# Shaping a minibinder against a pyridoxamine 5'-phosphate oxidase domain protein

A single aspartate supplies the only acidic side chain in a site otherwise made largely of leucines, serines and other uncharged residues. The site belongs to a pyridoxamine 5'-phosphate oxidase N-terminal domain-containing protein from Thiotrichaceae, the target of a 91-residue minibinder. All structures and binding outcomes described here were computed, with no affinity measurements behind them.

Target sequence: MSKNPEETLGQLLKRAKTLQLATLDALGESSISYAPFVQDDAGNFYIFVSQLSSHTQEILQHPQLSVLLIEDEQEARQIFARTRVTYRCVAEVVVREAAEYAPLLDAMEMRFGNVVGLLRGLGDFVMFRLVPQSGRFVMGFGQAFVLAGEGLRELQHIGPGQA

Starting binder: MKLSYADSLDELARFVRAGDFAGAEARARELSAIPASEFEDTEPARADAVDPDGVEWTIIVIPPPPDNLDVGPLFIVRSLEAGRAFNNPDI

This is the structural model for those sequences.
């Protein structure tokens, strides 16, 4: 019948291949970029980014960042109400020696192909775990939710005027 | 008569070894404008080079997906030590 909000969020997260990243630059000003990602069962996001890229240095210097996943404009039924989710995250470095490092790269390689195999050999890439602290989900017709609970999987509907 | 990634990477490596970074950048851009269908290769590849100051550089090529071979592969010339990258899509 009506779209299930939990299912809609799940589909958005499953279909998205990149995160839009809002970071803080060295001057304390906003910076926007993006990166391909994978997600674990706990809801953490993982990105694998080069130290030659400004967003990598920005995240290392200021690990509090926001991320956005939003449906493509071409798929939006209402351009003023595109289905989207935002998270406030804290970044952690996943060191090469961590047990999960290689499996995460394997998951990225499965998702994005053998370019990941080349990148993992370059030596200047940093794996970040982006740990969601809070989130807000909006879907069409003005439905807005705060994300709550374990892994931020529970949706708590926001009354009118808080979306 | 198809081009090869190995030859193209070696050409870029020669610019780096000569310290001709403007030439490396221009050539990487030219190579990246050639449709991927003109190359015999389908997999990412790399070459390494050391410039005249002893600085290490990595040259990489990333092909487009196999269903989009009218787009050029991406040739990137980069060095973490130098803090420089040419033709880099900010990855």
């Amino acid at each position: 019948m009506s779209k299930n909000p939990e299912e809609t969020l799940g589909q958005l997260l499953k279909r998205a291949k990149t995160l839009q990243l809002a970071t803080l630059d060295a001057l304390g000003e906003s910076s926007i970029s993006y990166a391909p990602f994978v997600q674990d069962d706990a809801g953490n996001f993982y990105i694998f980014v080069s130290q030659l890229s400004s967003h990598t240095q920005e995240i290392l210097q200021h690990p509090q960042l926001s991320v956005l996943l939003i449906e493509d404009e071409q798929e939006a039924r209402q351009i003023f109400a595109r289905t989207r989710v935002t998270y406030r995250c804290v970044a952690e470095v996943v060191v090469r020696e961590a047990a999960e490092y290689a499996p995460l790269l394997d998951a990225m390689e499965m998702r994005f192909g053998n370019v990941v195999g080349l990148l993992r050999g370059l030596g200047d890439f940093v794996m970040f775990r982006l740990v969601p602290q809070s989130g807000r989900f909006v879907m069409g017709f003005g439905q807005a939710f705060v994300l709550a609970g374990e892994g931020l999987r529970e949706l708590q509907h926001i009354g009118p005027g808080q979306a | 008569m198809k081009l090869s990634y190995a030859d193209s990477l070696d050409e870029l490596a020669r610019f780096v070894r000569a310290g001709d970074f403007a030439g490396a950048e221009a050539r990487a851009r030219e190579l990246s404008a050639i449709p991927a269908s003109e190359f015999e290769d389908t997999e990412p590849a790399r070459a390494d080079a050391v410039d005249p100051d002893g600085v290490e550089w990595t040259i990489i090529v990333i092909p487009p997906p196999p269903d989009n071979l009218d787009v050029g592969p991406l040739f990137i010339v980069r060095s973490l030590e130098a803090g420089r990258a040419f033709n880099n899509p900010d990855i």

In the starting model, the binder's Glu43, Pro44, Arg46, Ile60 and Ile62 faced a helical stretch of the target running from Asn114 to Leu122. Binder residues Arg78 and Leu80 met the target's Leu52 and Asp124, while the C-terminal Asp90 and Ile91 lay by its Ser53. Each design was made from, and compared with, the reference, meaning the most favorably predicted binder up to that point. Mutations always refer to the binder.

## The target helix and the Leu52–Asp124 patch

Arg46Asn was predicted to diminish binding. From the binder's first strand, arginine had hydrogen-bonded to the backbone of target Gly121, whereas asparagine only grazed the target's Leu118 and Leu122. Asparagine can also donate hydrogen bonds, but it was probably too short to make this one. The starting binder remained the reference.

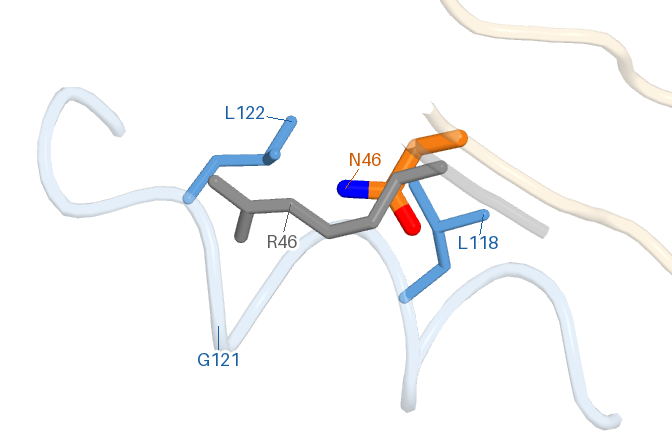
Arg46Asn beside target Leu118, Gly121 and Leu122, with the old side chain in gray, the new one in orange and the target's residues in blue. In every panel, a dashed line is a polar contact in that particular model; the text goes by what most predictions agree on, which may be fewer bonds.

Ser79Ile + Ala85Tyr was predicted to be strongly deleterious and was dropped. Ser79, on the third strand, had only brushed target Leu52, and Ala85, on the fourth, had no consistent partner on the target. The mutant could not be placed reliably, so its contacts offered no explanation. Either larger side chain might have crowded its surroundings.

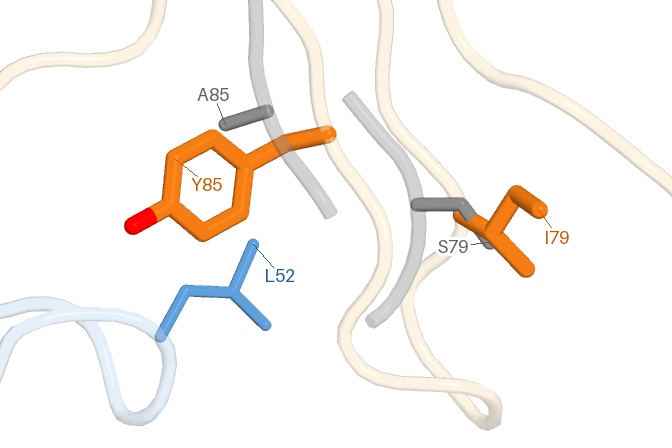
Ser79Ile + Ala85Tyr, shown with target Leu52.

With Glu43Asp + Arg78Glu, predicted affinity was lower, and the reference stood. The shorter acid at loop position 43 kept the hydrogen bond to target Asn114. On the third strand, Glu78 still lay against target Leu52, but arginine's salt bridge to target Asp124 gave way to two neighboring negative charges. Repulsion was the likely cause, although the mutations were not separated.

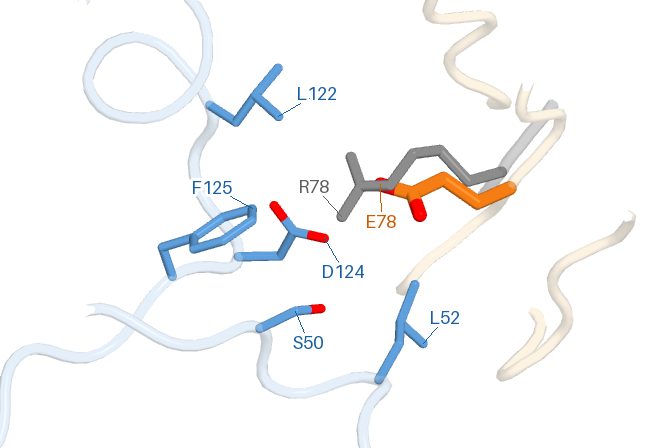
Arg78Glu amid target Ser50, Leu52, Leu122, Asp124 and Phe125.

Pro44Ile was expected to hurt binding and was not kept. The loop proline had rested against the target's Asn114, Val115 and Leu118, of which isoleucine retained only the latter two. Binder Glu43 also lost its hydrogen bond to Asn114, and binder Ile91 its contact with target Phe125. Proline restricts the backbone, so it may have held this loop in a useful shape.

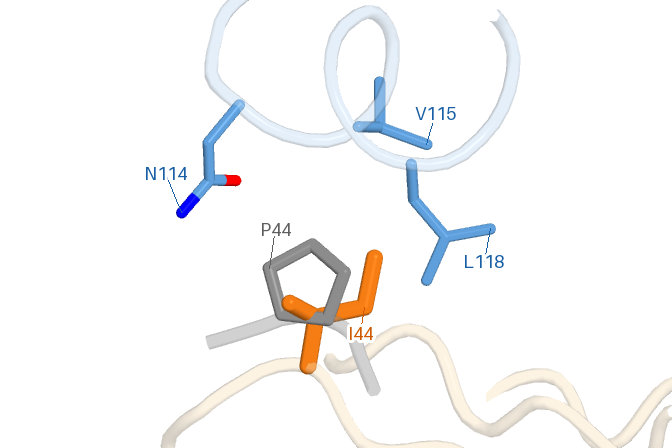
Pro44Ile next to target Asn114, Val115 and Leu118.

Arg46Leu + Arg78Thr also lowered predicted affinity and was discarded. Leu46 traded the hydrogen bond to target Gly121 for contact with target Leu118, while Thr78 gave up the salt bridge and scarcely reached the target's Leu52 and Asp124. Binder Leu80 picked up target Gln51, but binder Ile60 lost its packing against Leu118 and Leu122. The new contacts apparently did not make up for those that vanished.

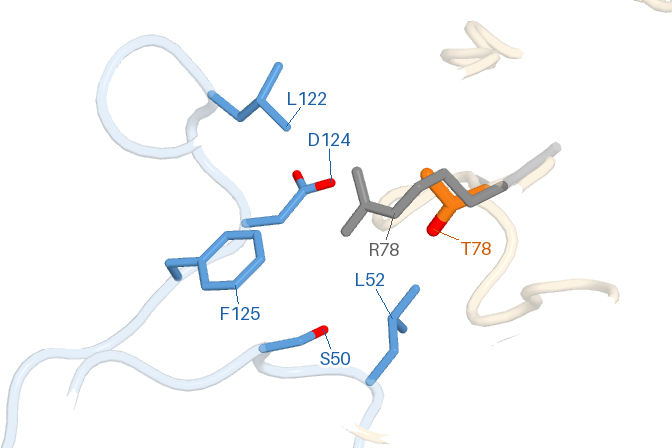
Arg78Thr with target Ser50, Leu52, Leu122, Asp124 and Phe125.

## The binder's tail and the target surface around Ser53

Asn88Trp was predicted to boost binding. Asparagine at this loop position had made no lasting contact, but tryptophan settled against the target's Ser50, Leu52 and Phe125 and hydrogen-bonded to its Ser53. Binder Ile91 also gained contact with target Leu119. The indole ring combines a broad nonpolar face with a hydrogen-bond donor, which plausibly suited this mixed surface. This design became the reference.

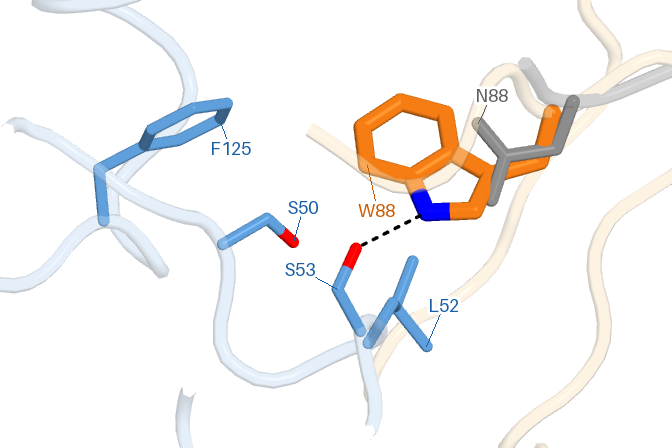
Asn88Trp among target Ser50, Leu52, Ser53 and Phe125.

Ile91Met was predicted to be beneficial and was carried forward with Trp88. Both isoleucine and methionine made backbone hydrogen bonds to the target's Ser50 and Ser53, and both nestled against its Leu119 and Phe125. The only added contact lay elsewhere, between binder Arg78 and target Leu122. With the terminal residue's partners unchanged, a better fit by the flexible, unbranched methionine was a reasonable but unproven explanation.

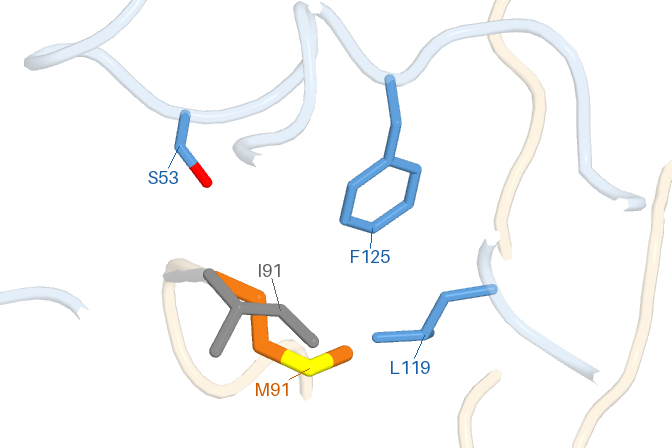
Ile91Met alongside target Ser53, Leu119 and Phe125.

## The binder's strands and adjoining loops

For Arg84Leu + Ala85Pro, predicted affinity fell sharply, and neither mutation was retained. Both original residues, on the fourth strand, had only skimmed target Leu52. Pro85 still did so, Leu84 had no stable contact, and binder Arg78 lost target Leu122. These small changes did not account for so large an effect. Proline lacks the backbone NH used in strand pairing and may have disturbed the binder's sheet.

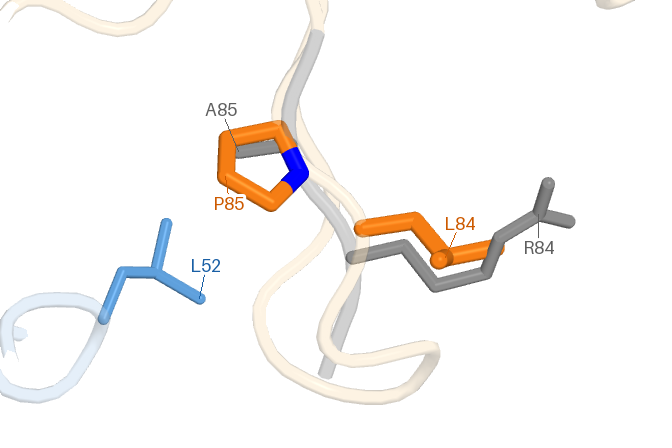
Arg84Leu + Ala85Pro near target Leu52.

Thr58Ile was predicted to be neutral, leaving the reference unchanged. On the second strand, isoleucine made fuller contact with target Leu122 than threonine had, while binder Arg78 lost its contact with that same leucine. One nonpolar contact may simply have replaced another.

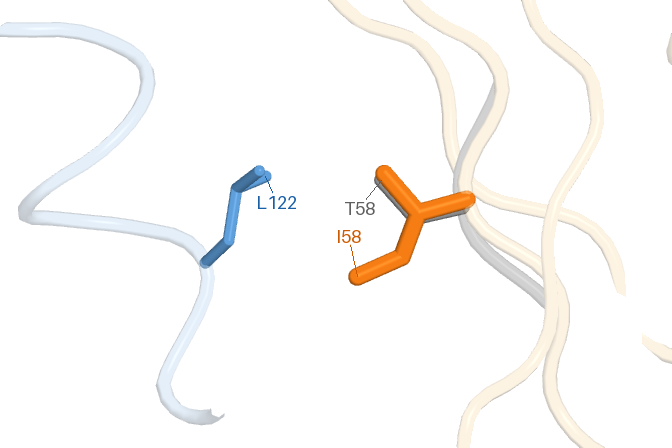
Thr58Ile beside target Leu122.

Ile62Glu + Asp90Ser was expected to hurt binding severely and was set aside. In the reference, Ile62 on the second strand lay against target Val115, and Asp90 in the tail hydrogen-bonded to target Ser53. The mutant yielded no trustworthy model of the complex. A charge against valine would probably be costly, but the loss could not be assigned to either mutation.

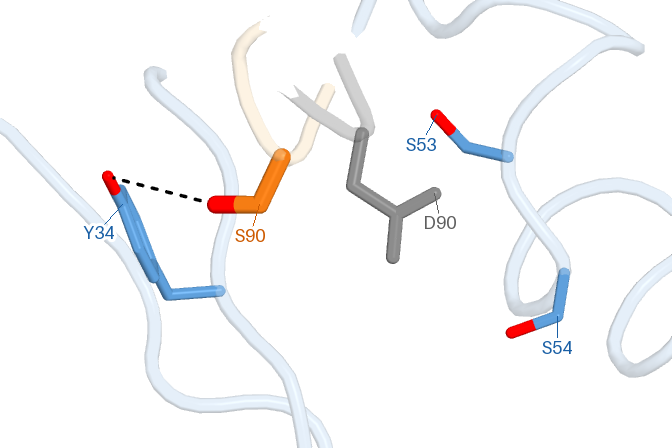
Asp90Ser with target Tyr34, Ser53 and Ser54.

Ile60Trp was predicted to diminish binding greatly, so isoleucine stayed. From the second strand, it had fitted against the target's Leu118 and Leu122. Tryptophan touched both and reached Leu119 as well, while binder Arg78 lost Leu122. Contacts alone did not explain the decline, but the ring may have been too bulky for the space between strand and helix.

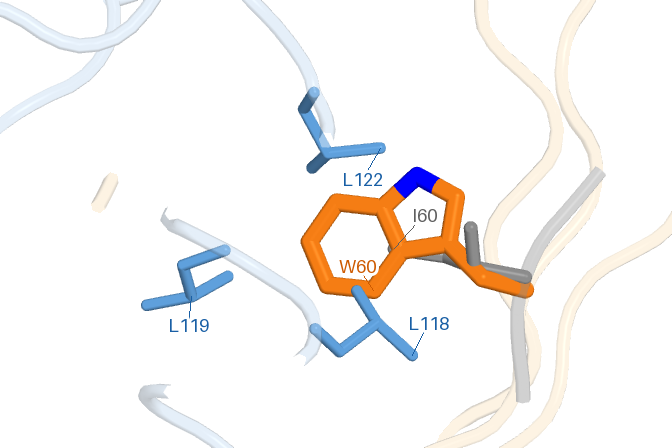
Ile60Trp facing target Leu118, Leu119 and Leu122.

Glu43Asp + Val61Ile left predicted affinity essentially unchanged and was not adopted. Asp43 preserved the hydrogen bond to target Asn114, and Ile61 on the second strand, like valine, made only glancing contact with target Leu118. Binder Arg78 again lost Leu122, suggesting that this contact mattered little. The tolerance of Asp43 here also pointed toward Arg78Glu as the damaging half of the earlier pair.

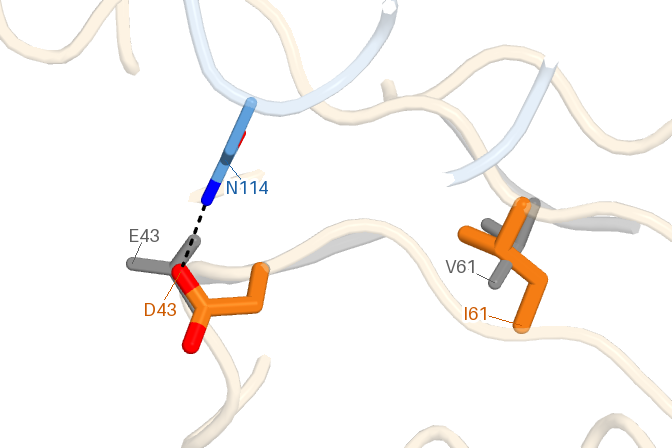
Glu43Asp + Val61Ile, shown with target Asn114.

## The contacts around Ser54 and along the target helix

Leu80Pro + Asp90Glu raised predicted affinity and became the reference, retaining Trp88 and Met91. In its loop, Pro80 kept leucine's contacts with the target's Leu52 and Asp124. The longer Glu90 hydrogen-bonded to the backbone of target Ser54, where aspartate had engaged Ser53. A stiffer loop, a better-placed carboxylate or both could have been responsible.

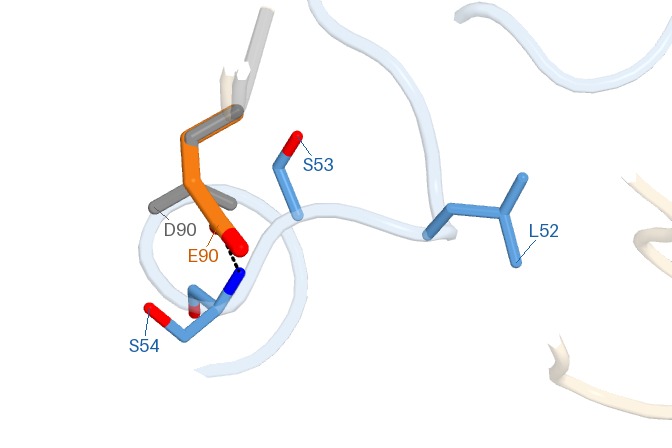
Asp90Glu next to target Leu52, Ser53 and Ser54.

Pro44Glu + Arg46Tyr was predicted to be deleterious and was not pursued. Glu44 kept proline's contacts with the target's Asn114, Val115 and Leu118, but Tyr46 lost the hydrogen bond to Gly121 and found no regular partner. Binder Glu43 lost its bond to Asn114, as it had with Pro44Ile, and binder Arg78 lost Leu122. Both mutations echoed earlier losses at their positions, so either could have contributed.

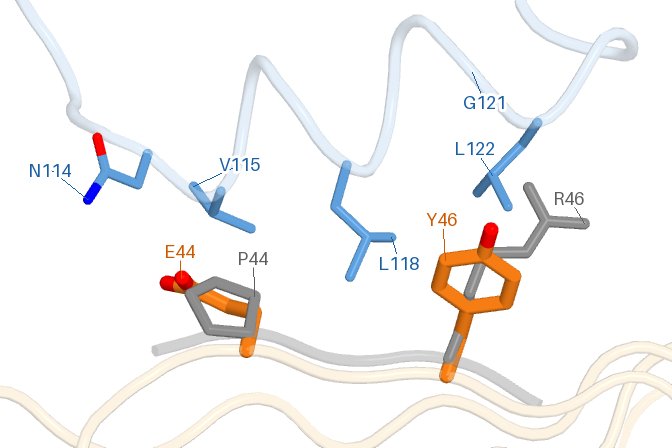
Pro44Glu + Arg46Tyr along target Asn114, Val115, Leu118, Gly121 and Leu122.

Met91Trp was expected to hurt binding, and methionine was retained. Tryptophan kept the backbone hydrogen bonds to the target's Ser50 and Ser53 and the packing against its Leu119 and Phe125. However, neighboring binder Glu90 no longer bonded to target Ser54. The rigid ring may have shifted the tail in a space better suited to a slender side chain.

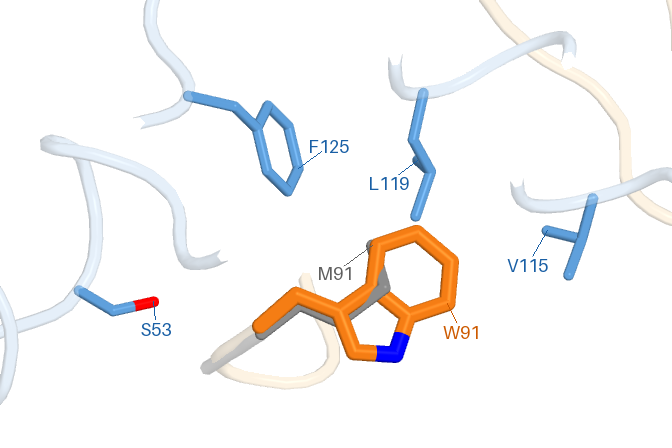
Met91Trp with target Ser53, Val115, Leu119 and Phe125.

Ile62Asn gave lower predicted affinity and was rejected. Asparagine still touched target Val115, but binder Pro44 lost Leu118, Arg46 lost its hydrogen bond to Gly121, and Ile60 lost Leu122. A polar group at this nonpolar spot seemed to loosen the fit along the target helix, consistent with the earlier design containing Ile62Glu.

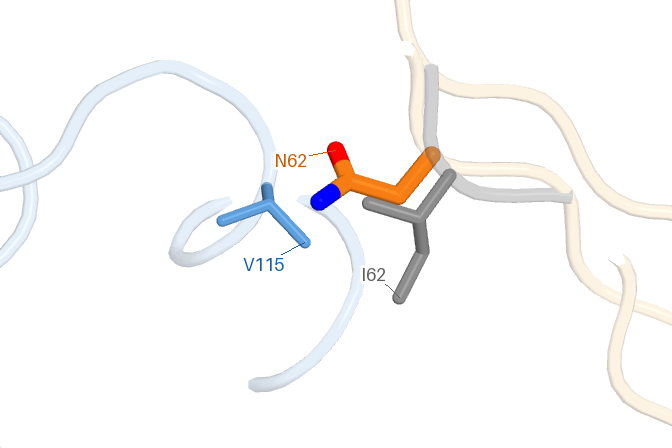
Ile62Asn beside target Val115.

## The assembled interface

The best design carried Leu80Pro + Asn88Trp + Asp90Glu + Ile91Met. It was predicted to bind far better than the starting binder, and its interface was modelled with confidence.

Final binder: MKLSYADSLDELARFVRAGDFAGAEARARELSAIPASEFEDTEPARADAVDPDGVEWTIIVIPPPPDNLDVGPLFIVRSPEAGRAFNWPEM

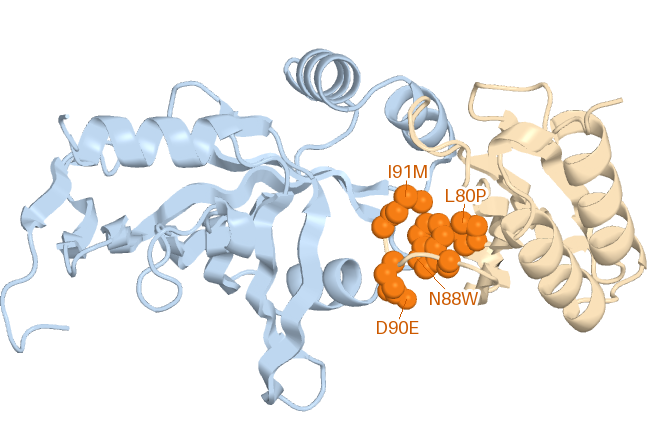
The whole final complex, with the target in pale blue, the binder in pale orange and side chains that differ from the start as orange spheres.

Along the target helix, the predictions favored compact nonpolar binder residues: Pro44 against Asn114, Val115 and Leu118, Ile60 against Leu118 and Leu122, and Ile62 against Val115. Hydrogen bonds flanked this patch, from an acid at binder position 43 to target Asn114 and from the long Arg46 to the backbone of target Gly121. Opposite the target's Asp124 and Leu52, the preferred arrangement was a positive Arg78 with Pro80 nearby.

In the binder's tail, the predictions favored a large aromatic hydrogen-bond donor, Trp88, over the target's Ser50, Leu52, Ser53 and Phe125, and a flexible nonpolar Met91 against its Leu119 and Phe125. Glu90 reached the backbone of target Ser54, although its benefit was never separated from that of Pro80.

The predictions disfavored tryptophan at binder positions 60 and 91, polar residues at 62, and replacement of Pro44 or Arg46. With less certainty, because the mutations came in pairs, they also argued against removing or reversing the charge at 78 and against placing tyrosine or proline at strand position 85.